Shaping a minibinder against a bacterial succinyl-transferase repeat

Our target is a bacterial protein annotated as a hexapeptide repeat of succinyl-transferase, and the sequence we use may be just one domain of it.

Here is the target: MTNKIIPRKYNLSRIRAKFFSCLARKMPFIPGEMRAMIHSFTGVKFESASKTFVGEDVYFDSVRPQLITVGKGSRITEGAKILTHFLDQNFPDCSHFYEGSVSIGKDVFIGINVVIASPVSIGDGAIVGANAVVTKDIPANEVWGGIPAKFISNRESPVPV

And here is the starting design, a helical minibinder of 63 residues: DEKEEAEAVISDMIRVVEEKLAEFRKQEKNAKDPEDKARLKLYIRFARFMLRLFRLLRRRVRQ

Predicted structure:
Amino acid sequence: MTNKIIPRKYNLSRIRAKFFSCLARKMPFIPGEMRAMIHSFTGVKFESASKTFVGEDVYFDSVRPQLITVGKGSRITEGAKILTHFLDQNFPDCSHFYEGSVSIGKDVFIGINVVIASPVSIGDGAIVGANAVVTKDIPANEVWGGIPAKFISNRESPVPV
Amino acid sequence: DEKEEAEAVISDMIRVVEEKLAEFRKQEKNAKDPEDKARLKLYIRFARFMLRLFRLLRRRVRQ
Repeated sequence: MTNKIIPRKYNLSRIRAKFFSCLARKMPFIPGEMRAMIHSFTGVKFESASKTFVGEDVYFDSVRPQLITVGKGSRITEGAKILTHFLDQNFPDCSHFYEGSVSIGKDVFIGINVVIASPVSIGDGAIVGANAVVTKDIPANEVWGGIPAKFISNRESPVPV
Repeated sequence: DEKEEAEAVISDMIRVVEEKLAEFRKQEKNAKDPEDKARLKLYIRFARFMLRLFRLLRRRVRQ
């Protein structure tokens, strides 16, 4: 017995997301705020793209980009990866996934090559060190790093919350 | 067919850019910081350029 194959015609939003994601990630010589604006065409929700920096090759998951929100004043640097679907480890195979929201607050700094690997909320003014893998919520004005990311310190100059 | 699928993709892109253009215009009207306002004007110009290109492409596909 063969499984029914369903055509992928109804993935218009995914095609649009892939097009604008590719454009934003690969277009040379544009400011990070312009790159943020181009990413917003994918469905990623920016509070204010004109006040948000997105570096080269930042990947916002194209499956459900509308589950990602980014507060104004934030800087997401080169190579960061923000996912919205994740492996469900309660199953013995690798075929089960769940979706979850990623909320990045205002004035957050996301270091180079950071991976957000779980549904998380990153509080206003948080700083995530380069190469960190974020698996838990990060409170406002805290500095986290490592694999998995853990608390390092409080931000020296905290932002109002 | 292939023409219908291409038109649908292009029309979805046009719809989203139109929505964002309206959003950028509202933000530009309300912006108080001159640098922010200047960036939003560039966003409006970029969005209008993308719409022009997509509308031309859609017209070609429909023929």

The site is mostly helical. The target presents L12, I15, F19, F20, L23, M34, M37, I38 and F41 as a hydrophobic surface, along with the charged R16 and E33 and a loop carrying A49, S50 and K51. The binder lays its first and second helices across it.

All the structures and binding verdicts here are computed, and none has been checked by experiment. Each mutation is made in the binder and judged against the best design so far, which we'll call the working design.

We begin with E2M, at the start of the first helix, where the glutamate has no lasting contact with the target. The predicted effect is positive, and this becomes the working design. The methionine makes no lasting contact either, so the interface doesn't explain the gain.

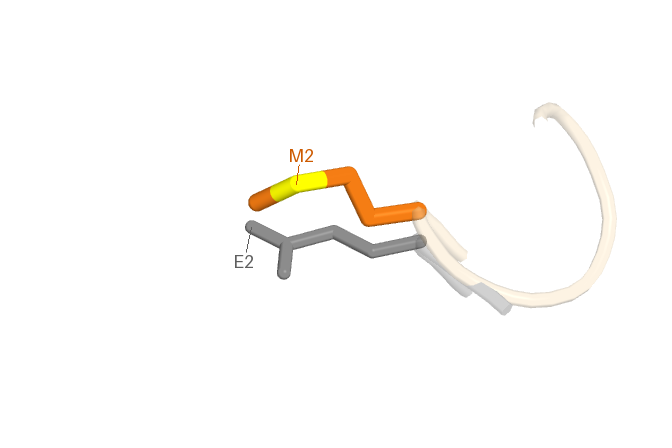
E2M, with no target residue near enough to draw; in all close-ups the old side chain is gray, the new one orange and the target's residues blue. These views use one predicted model apiece and draw its polar contacts as dashes; the text follows the consensus of the predictions, so the two can differ.

Farther along that helix, F24N replaces a ring that rests on the target's M37 and F41. This design is expected to be a much weaker binder. The asparagine only grazes M37, and several contacts with the target's loop disappear. A small polar group probably cannot cover this greasy patch.

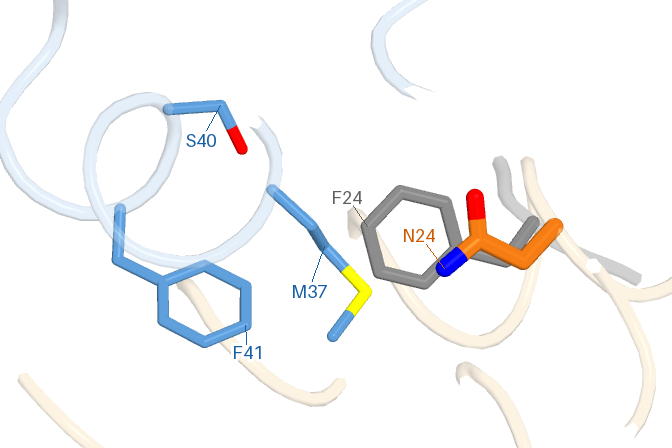
F24N, with the target's M37, S40 and F41.

V9E puts a charge where valine sits against the target's L12 and I15. The calculation disfavors it. Glutamate reaches the same residues, but the binder's A8 loses touch with the target's L12. The likely cost is holding a carboxylate against hydrocarbon.

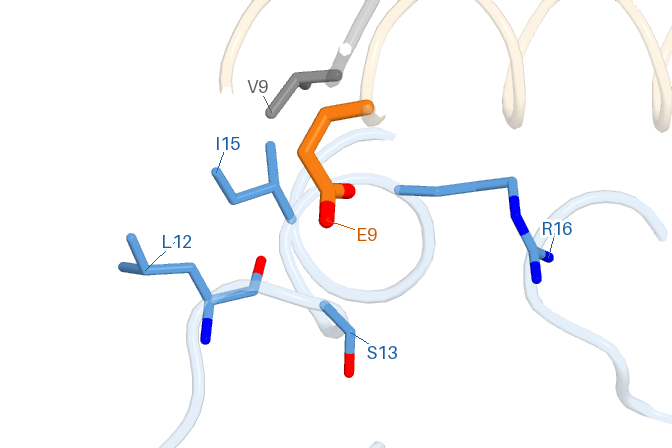
V9E, with the target's L12, S13, I15 and R16.

Q27F changes a first-helix glutamine that has no regular partner on the target. It is predicted to be harmful. The ring just brushes the target's E47, so it may be adding exposed hydrophobic surface for little return.

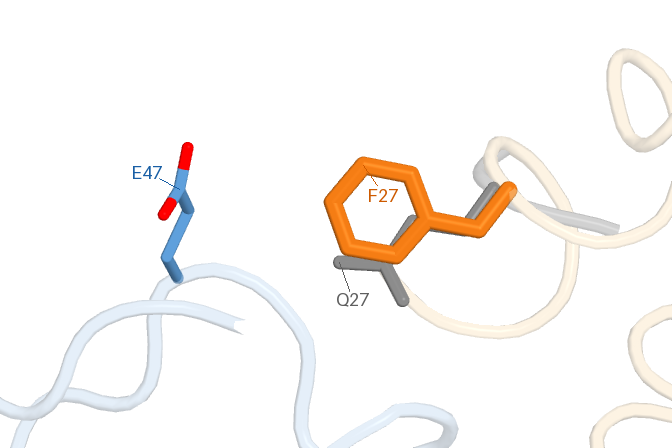
Q27F, with the target's E47.

Next is V17I, in the middle of the first helix, where valine lightly touches the target's F20 and F41. The prediction is essentially unchanged, and we keep valine. Isoleucine packs against the target's F20 while the binder's F54 loses that same ring, so perhaps one contact simply pays for the other.

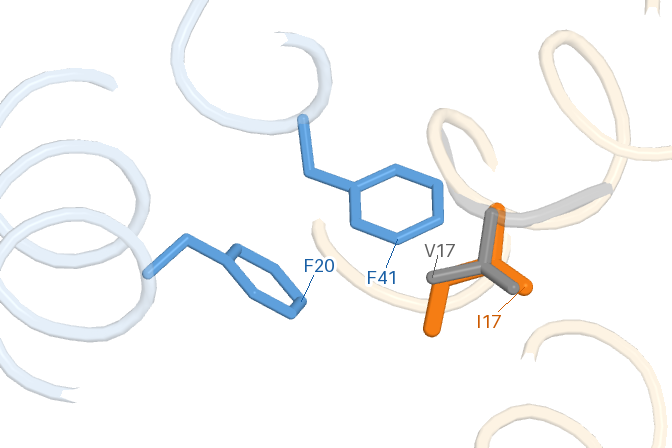
V17I, with the target's F20 and F41.

On the second helix we have Y43W. The tyrosine nestles among the target's E33, M34, M37, A49 and S50, and hydrogen-bonds to the backbone of E33, A49 and S50. The mutation is computed to be strongly unfavorable. No reliable binding pose emerges, so we can only infer that tryptophan is too large for this pocket.

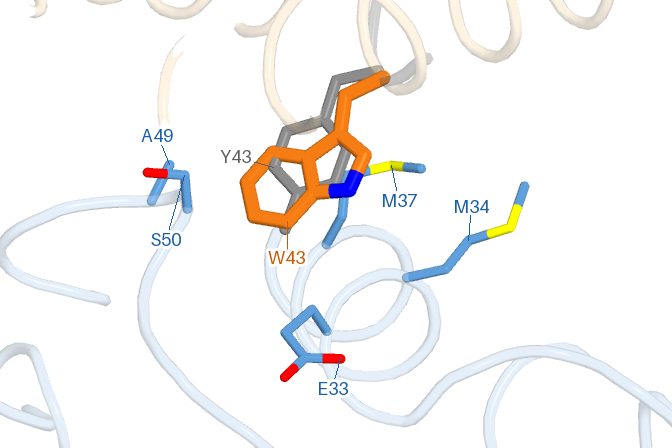
Y43W, with the target's E33, M34, M37, A49 and S50.

V9W returns to the valine lying on the target's L12 and I15. The predicted effect is strongly negative. Tryptophan keeps only I15, while the binder's A8 and V16 come away from the target's L12 and F41, respectively. The large ring seems to prop the helix off the surface.

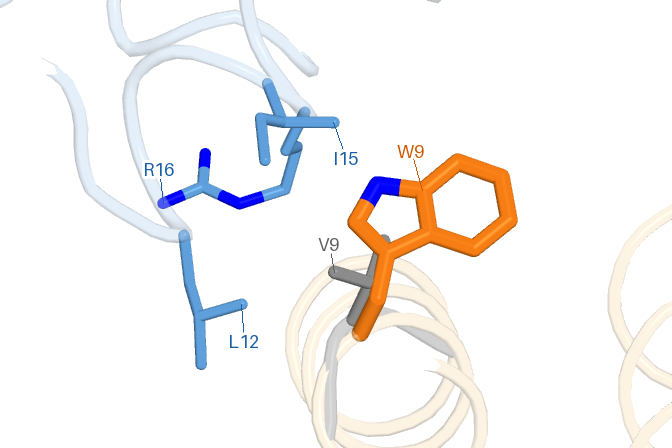
V9W, with the target's L12, I15 and R16.

V17A trims the valine that skims the target's F20 and F41. This design is expected to be a much stronger binder, and we carry it forward as E2M/V17A. The alanine itself hardly touches the target's F41, but things change on the second helix: the binder's F46 reaches the target's L23, and the binder's M50 settles on the target's F19 and F20. Removing bulk plausibly lets these surfaces close together. Notice that a residue can matter through what it allows its neighbors to do.

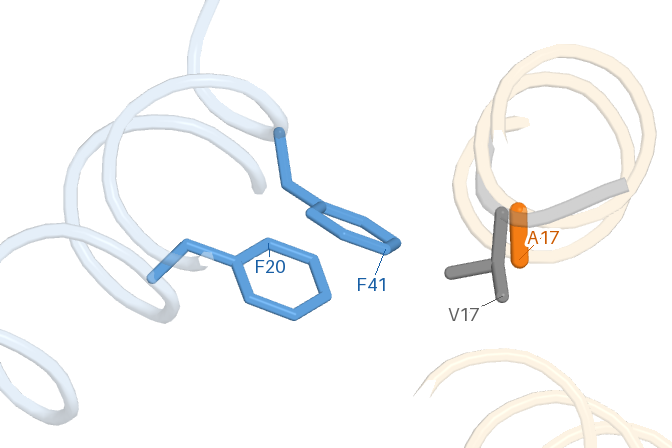
V17A, with the target's F20 and F41.

K20E reverses the charge of a first-helix lysine that lies along the target's S40 and F41. The calculation strongly disfavors it. The binder shifts to a different pose, with glutamate against the target's M37 and A49 and hydrogen-bonded to the A49 backbone. The binder's A8, V9 and M13 all lose hydrophobic contacts. Lysine's long chain or its charge may help hold the earlier arrangement.

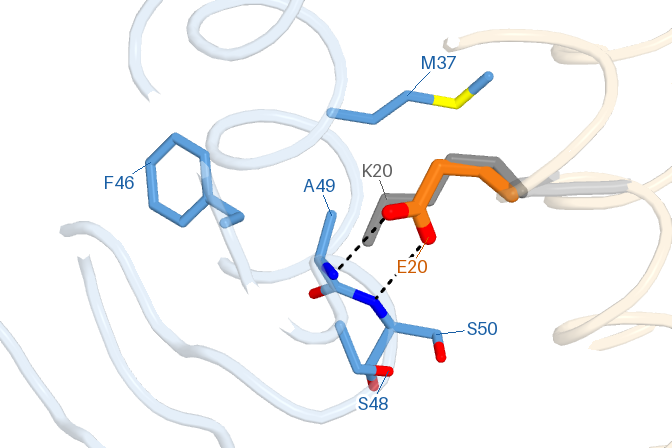
K20E, with the old binder laid onto the new pose and the target's M37, F46, S48, A49 and S50 drawn.

With V9A we shrink the valine that meets the target's L12 and I15. This is predicted to be harmless, though no improvement, so valine stays. Alanine keeps only I15, which the binder's M13 now touches too. Taken with glutamate and tryptophan, this suggests a position suited to something small and nonpolar.

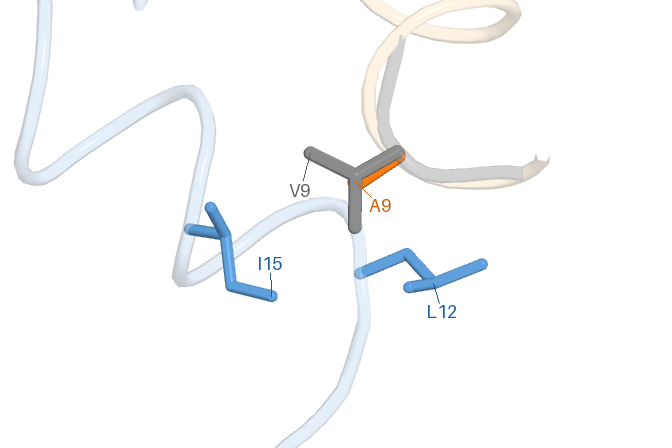
V9A, with the target's L12 and I15.

V16D alters a first-helix valine that packs against the target's R16 and F41. Its predicted effect is large and negative. Aspartate forms a salt bridge with the arginine but gives up F41. The ion pair apparently cannot repay the lost packing and the cost of stripping water from a charge.

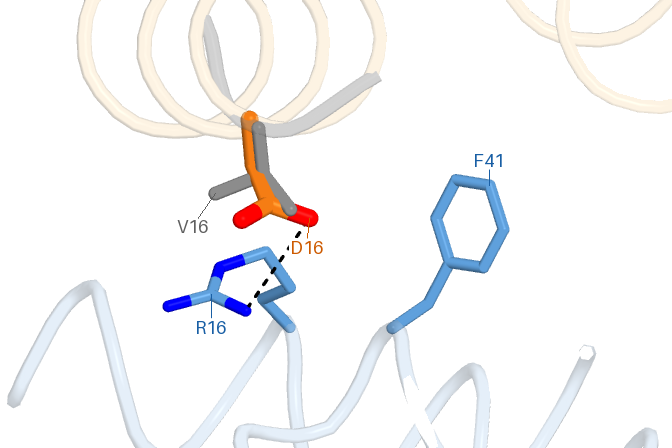
V16D, with the target's R16 and F41.

D36E lengthens an aspartate near the start of the second helix, which hydrogen-bonds to the target's S50 and leans on K51. The calculation has no real preference, and we keep aspartate. Glutamate retains the hydrogen bond and makes a salt bridge with K51, which may be worth little at a water-exposed edge.

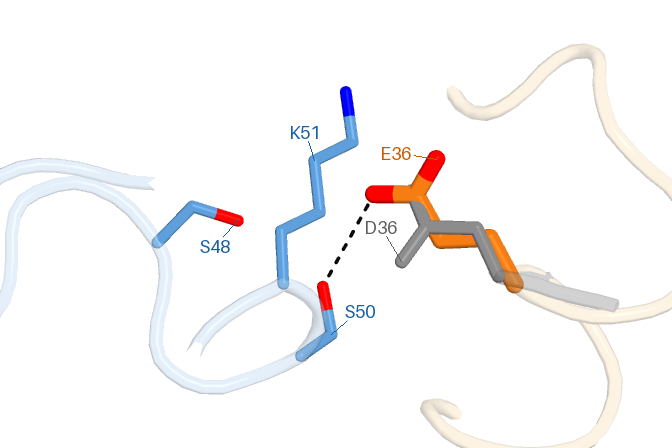
D36E, with the target's S48, S50 and K51.

V16T swaps a methyl for a hydroxyl on the valine facing the target's R16 and F41. The computed effect is neutral, and the mutation is not kept. Threonine preserves both packing contacts and adds a hydrogen bond to the arginine. Compared with aspartate, it suggests that some polarity is acceptable if the side chain stays uncharged and still reaches F41.

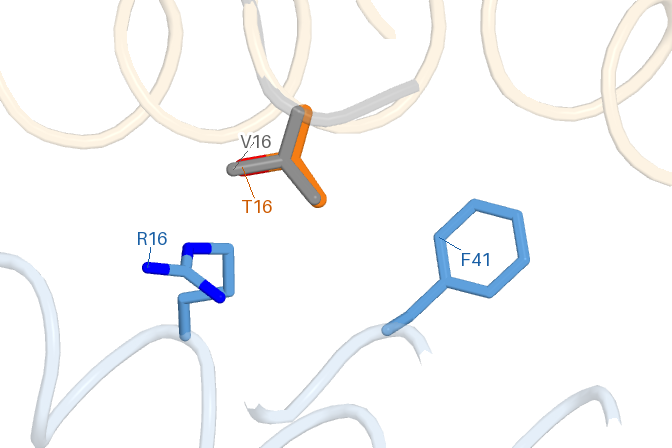
V16T, with the target's R16 and F41.

K20L puts a branched hydrocarbon in place of the lysine beside the target's S40 and F41. We get a design expected to be a far weaker binder. It has no dependable pose to inspect. Since neither an acid nor leucine substitutes, lysine's reach and positive tip may both matter, though its contacts don't tell us why.

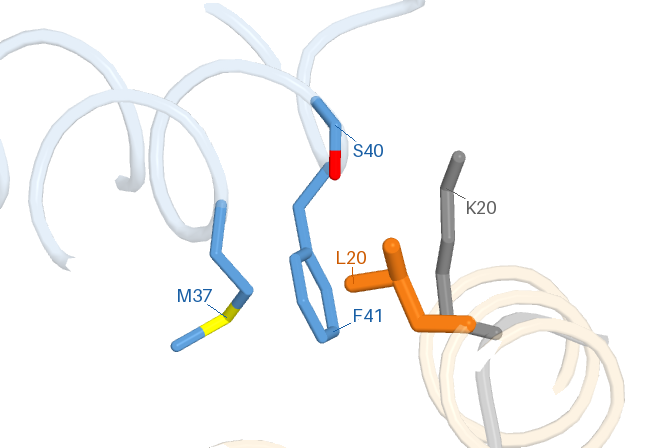
K20L, laid onto the earlier design's pose, with the target's M37, S40 and F41.

D12Q removes the charge from a first-helix aspartate that forms a salt bridge with the target's R16. This is predicted to be very harmful. The binder no longer finds a convincing pose, which suggests that the ion pair helps anchor it, although glutamine changes length as well as charge.

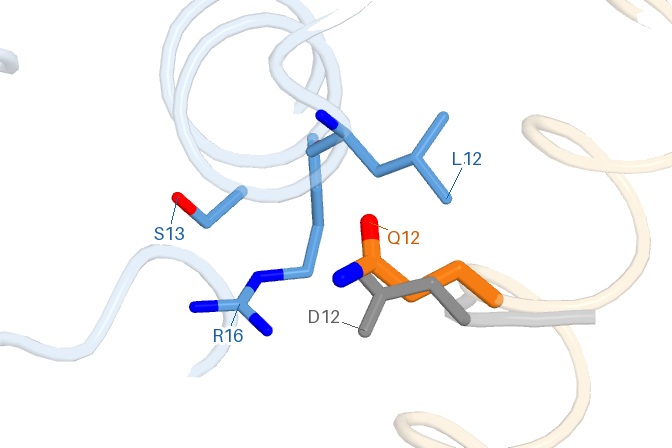
D12Q, with the target's L12, S13 and R16.

F24W enlarges the ring on the target's M37 and F41. It is computed to be unfavorable. Tryptophan keeps both partners, but the binder's L40 loses the target's S50. Together with the asparagine result, this points to a need for hydrophobic cover of about phenylalanine's size.

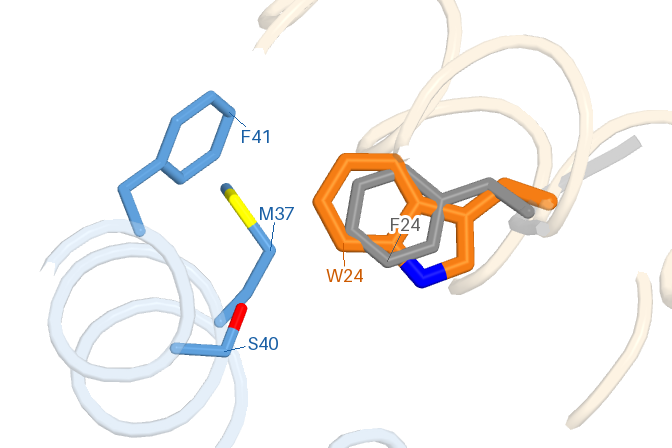
F24W, with the target's M37, S40 and F41.

D36N neutralizes the aspartate next to the target's S50 and K51. The predicted effect is negligible, and the working design stands. Asparagine holds the hydrogen bond to S50 and lets go of K51. Every residue tried here makes that bond, so the charge appears dispensable.

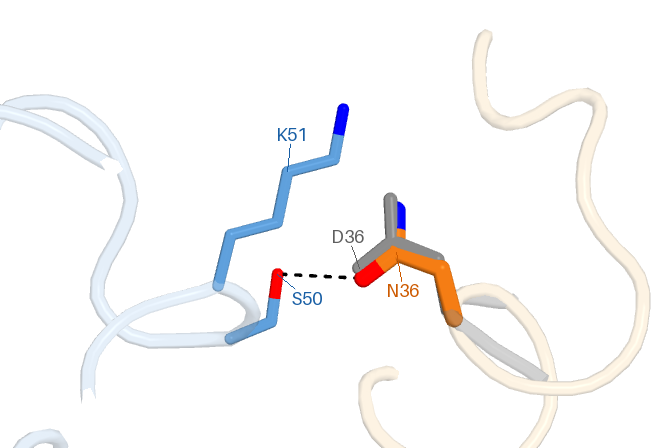
D36N, with the target's S50 and K51.

A17Y puts an aromatic ring in place of the alanine that just brushes the target's F41. The calculation comes out heavily against it. No trustworthy pose is found. Tyrosine presumably crowds the space that alanine leaves open, more than valine or isoleucine does.

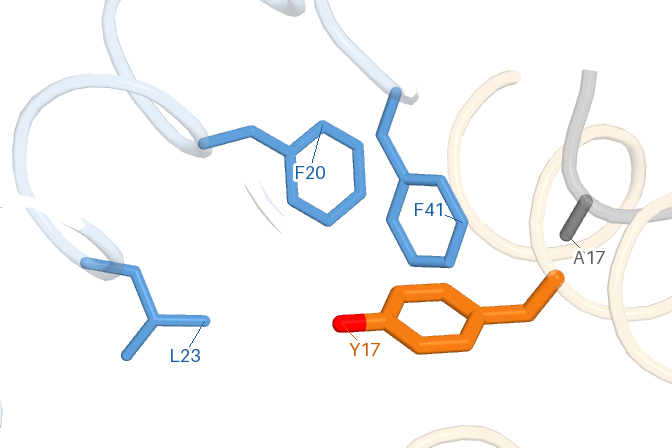
A17Y, with the target's F20, L23 and F41.

Y43F removes the hydroxyl from the tyrosine that packs among the target's E33, M34, M37, A49 and S50 and hydrogen-bonds to the backbone there. The calculation favors it, and it joins the working design. Phenylalanine keeps all the packing without any of the hydrogen bonds. Those bonds may not have repaid the cost of burying a hydroxyl, and with tryptophan in mind, the fit of the ring seems to be what counts.

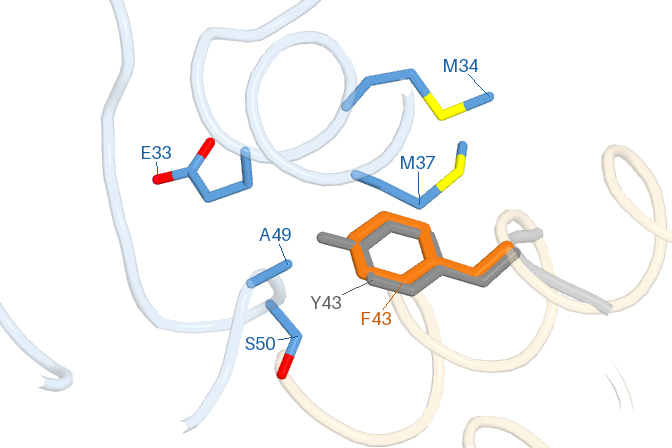
Y43F, with the target's E33, M34, M37, A49 and S50.

The best design overall is therefore E2M/V17A/Y43F. It has a confidently modelled interface and is expected to be a much stronger binder than the one we started with.

Here is its sequence: DMKEEAEAVISDMIRVAEEKLAEFRKQEKNAKDPEDKARLKLFIRFARFMLRLFRLLRRRVRQ

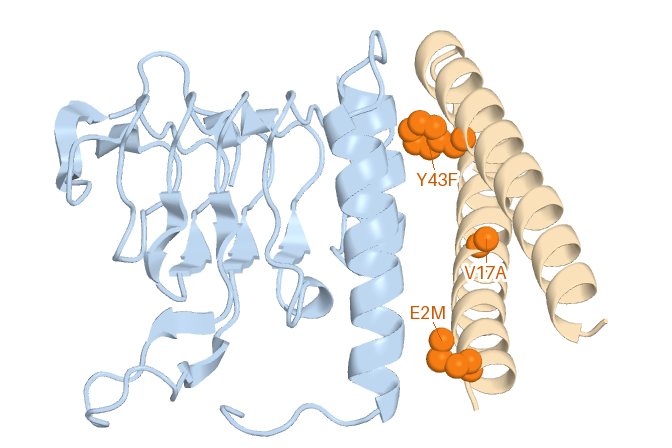
The whole final complex, with the target in pale blue, the binder in pale orange and the side chains that differ from the start as orange spheres.

So what does this target want from a binder? The predictions favor a close hydrophobic fit, with phenylalanine at binder position 24 over the target's M37 and F41, and another at position 43 between the target's helix and loop. They favor alanine at binder position 17, which appears to let the binder's F46 and M50 join its F54 on the surface around the target's F20. Those second-helix residues were never varied, so we know their role only from their contacts. Methionine at binder position 2 is also preferred, for no visible reason.

Elsewhere on the binder, the predictions favor aspartate at 12 to pair with the target's R16, lysine at 20, a small nonpolar residue at 9, and valine or threonine at 16. Position 36 accepts aspartate, glutamate or asparagine as a partner for the target's S50.

They argue against acids at binder positions 9, 16 and 20, leucine at 20, glutamine at 12, asparagine at 24, and oversized rings at 9, 17, 24 and 43. Phenylalanine at 27, on the fringe of the site, is also disfavored. In these models, a new hydrogen bond or salt bridge does not make up for lost packing, and the largest predicted gain comes from making room.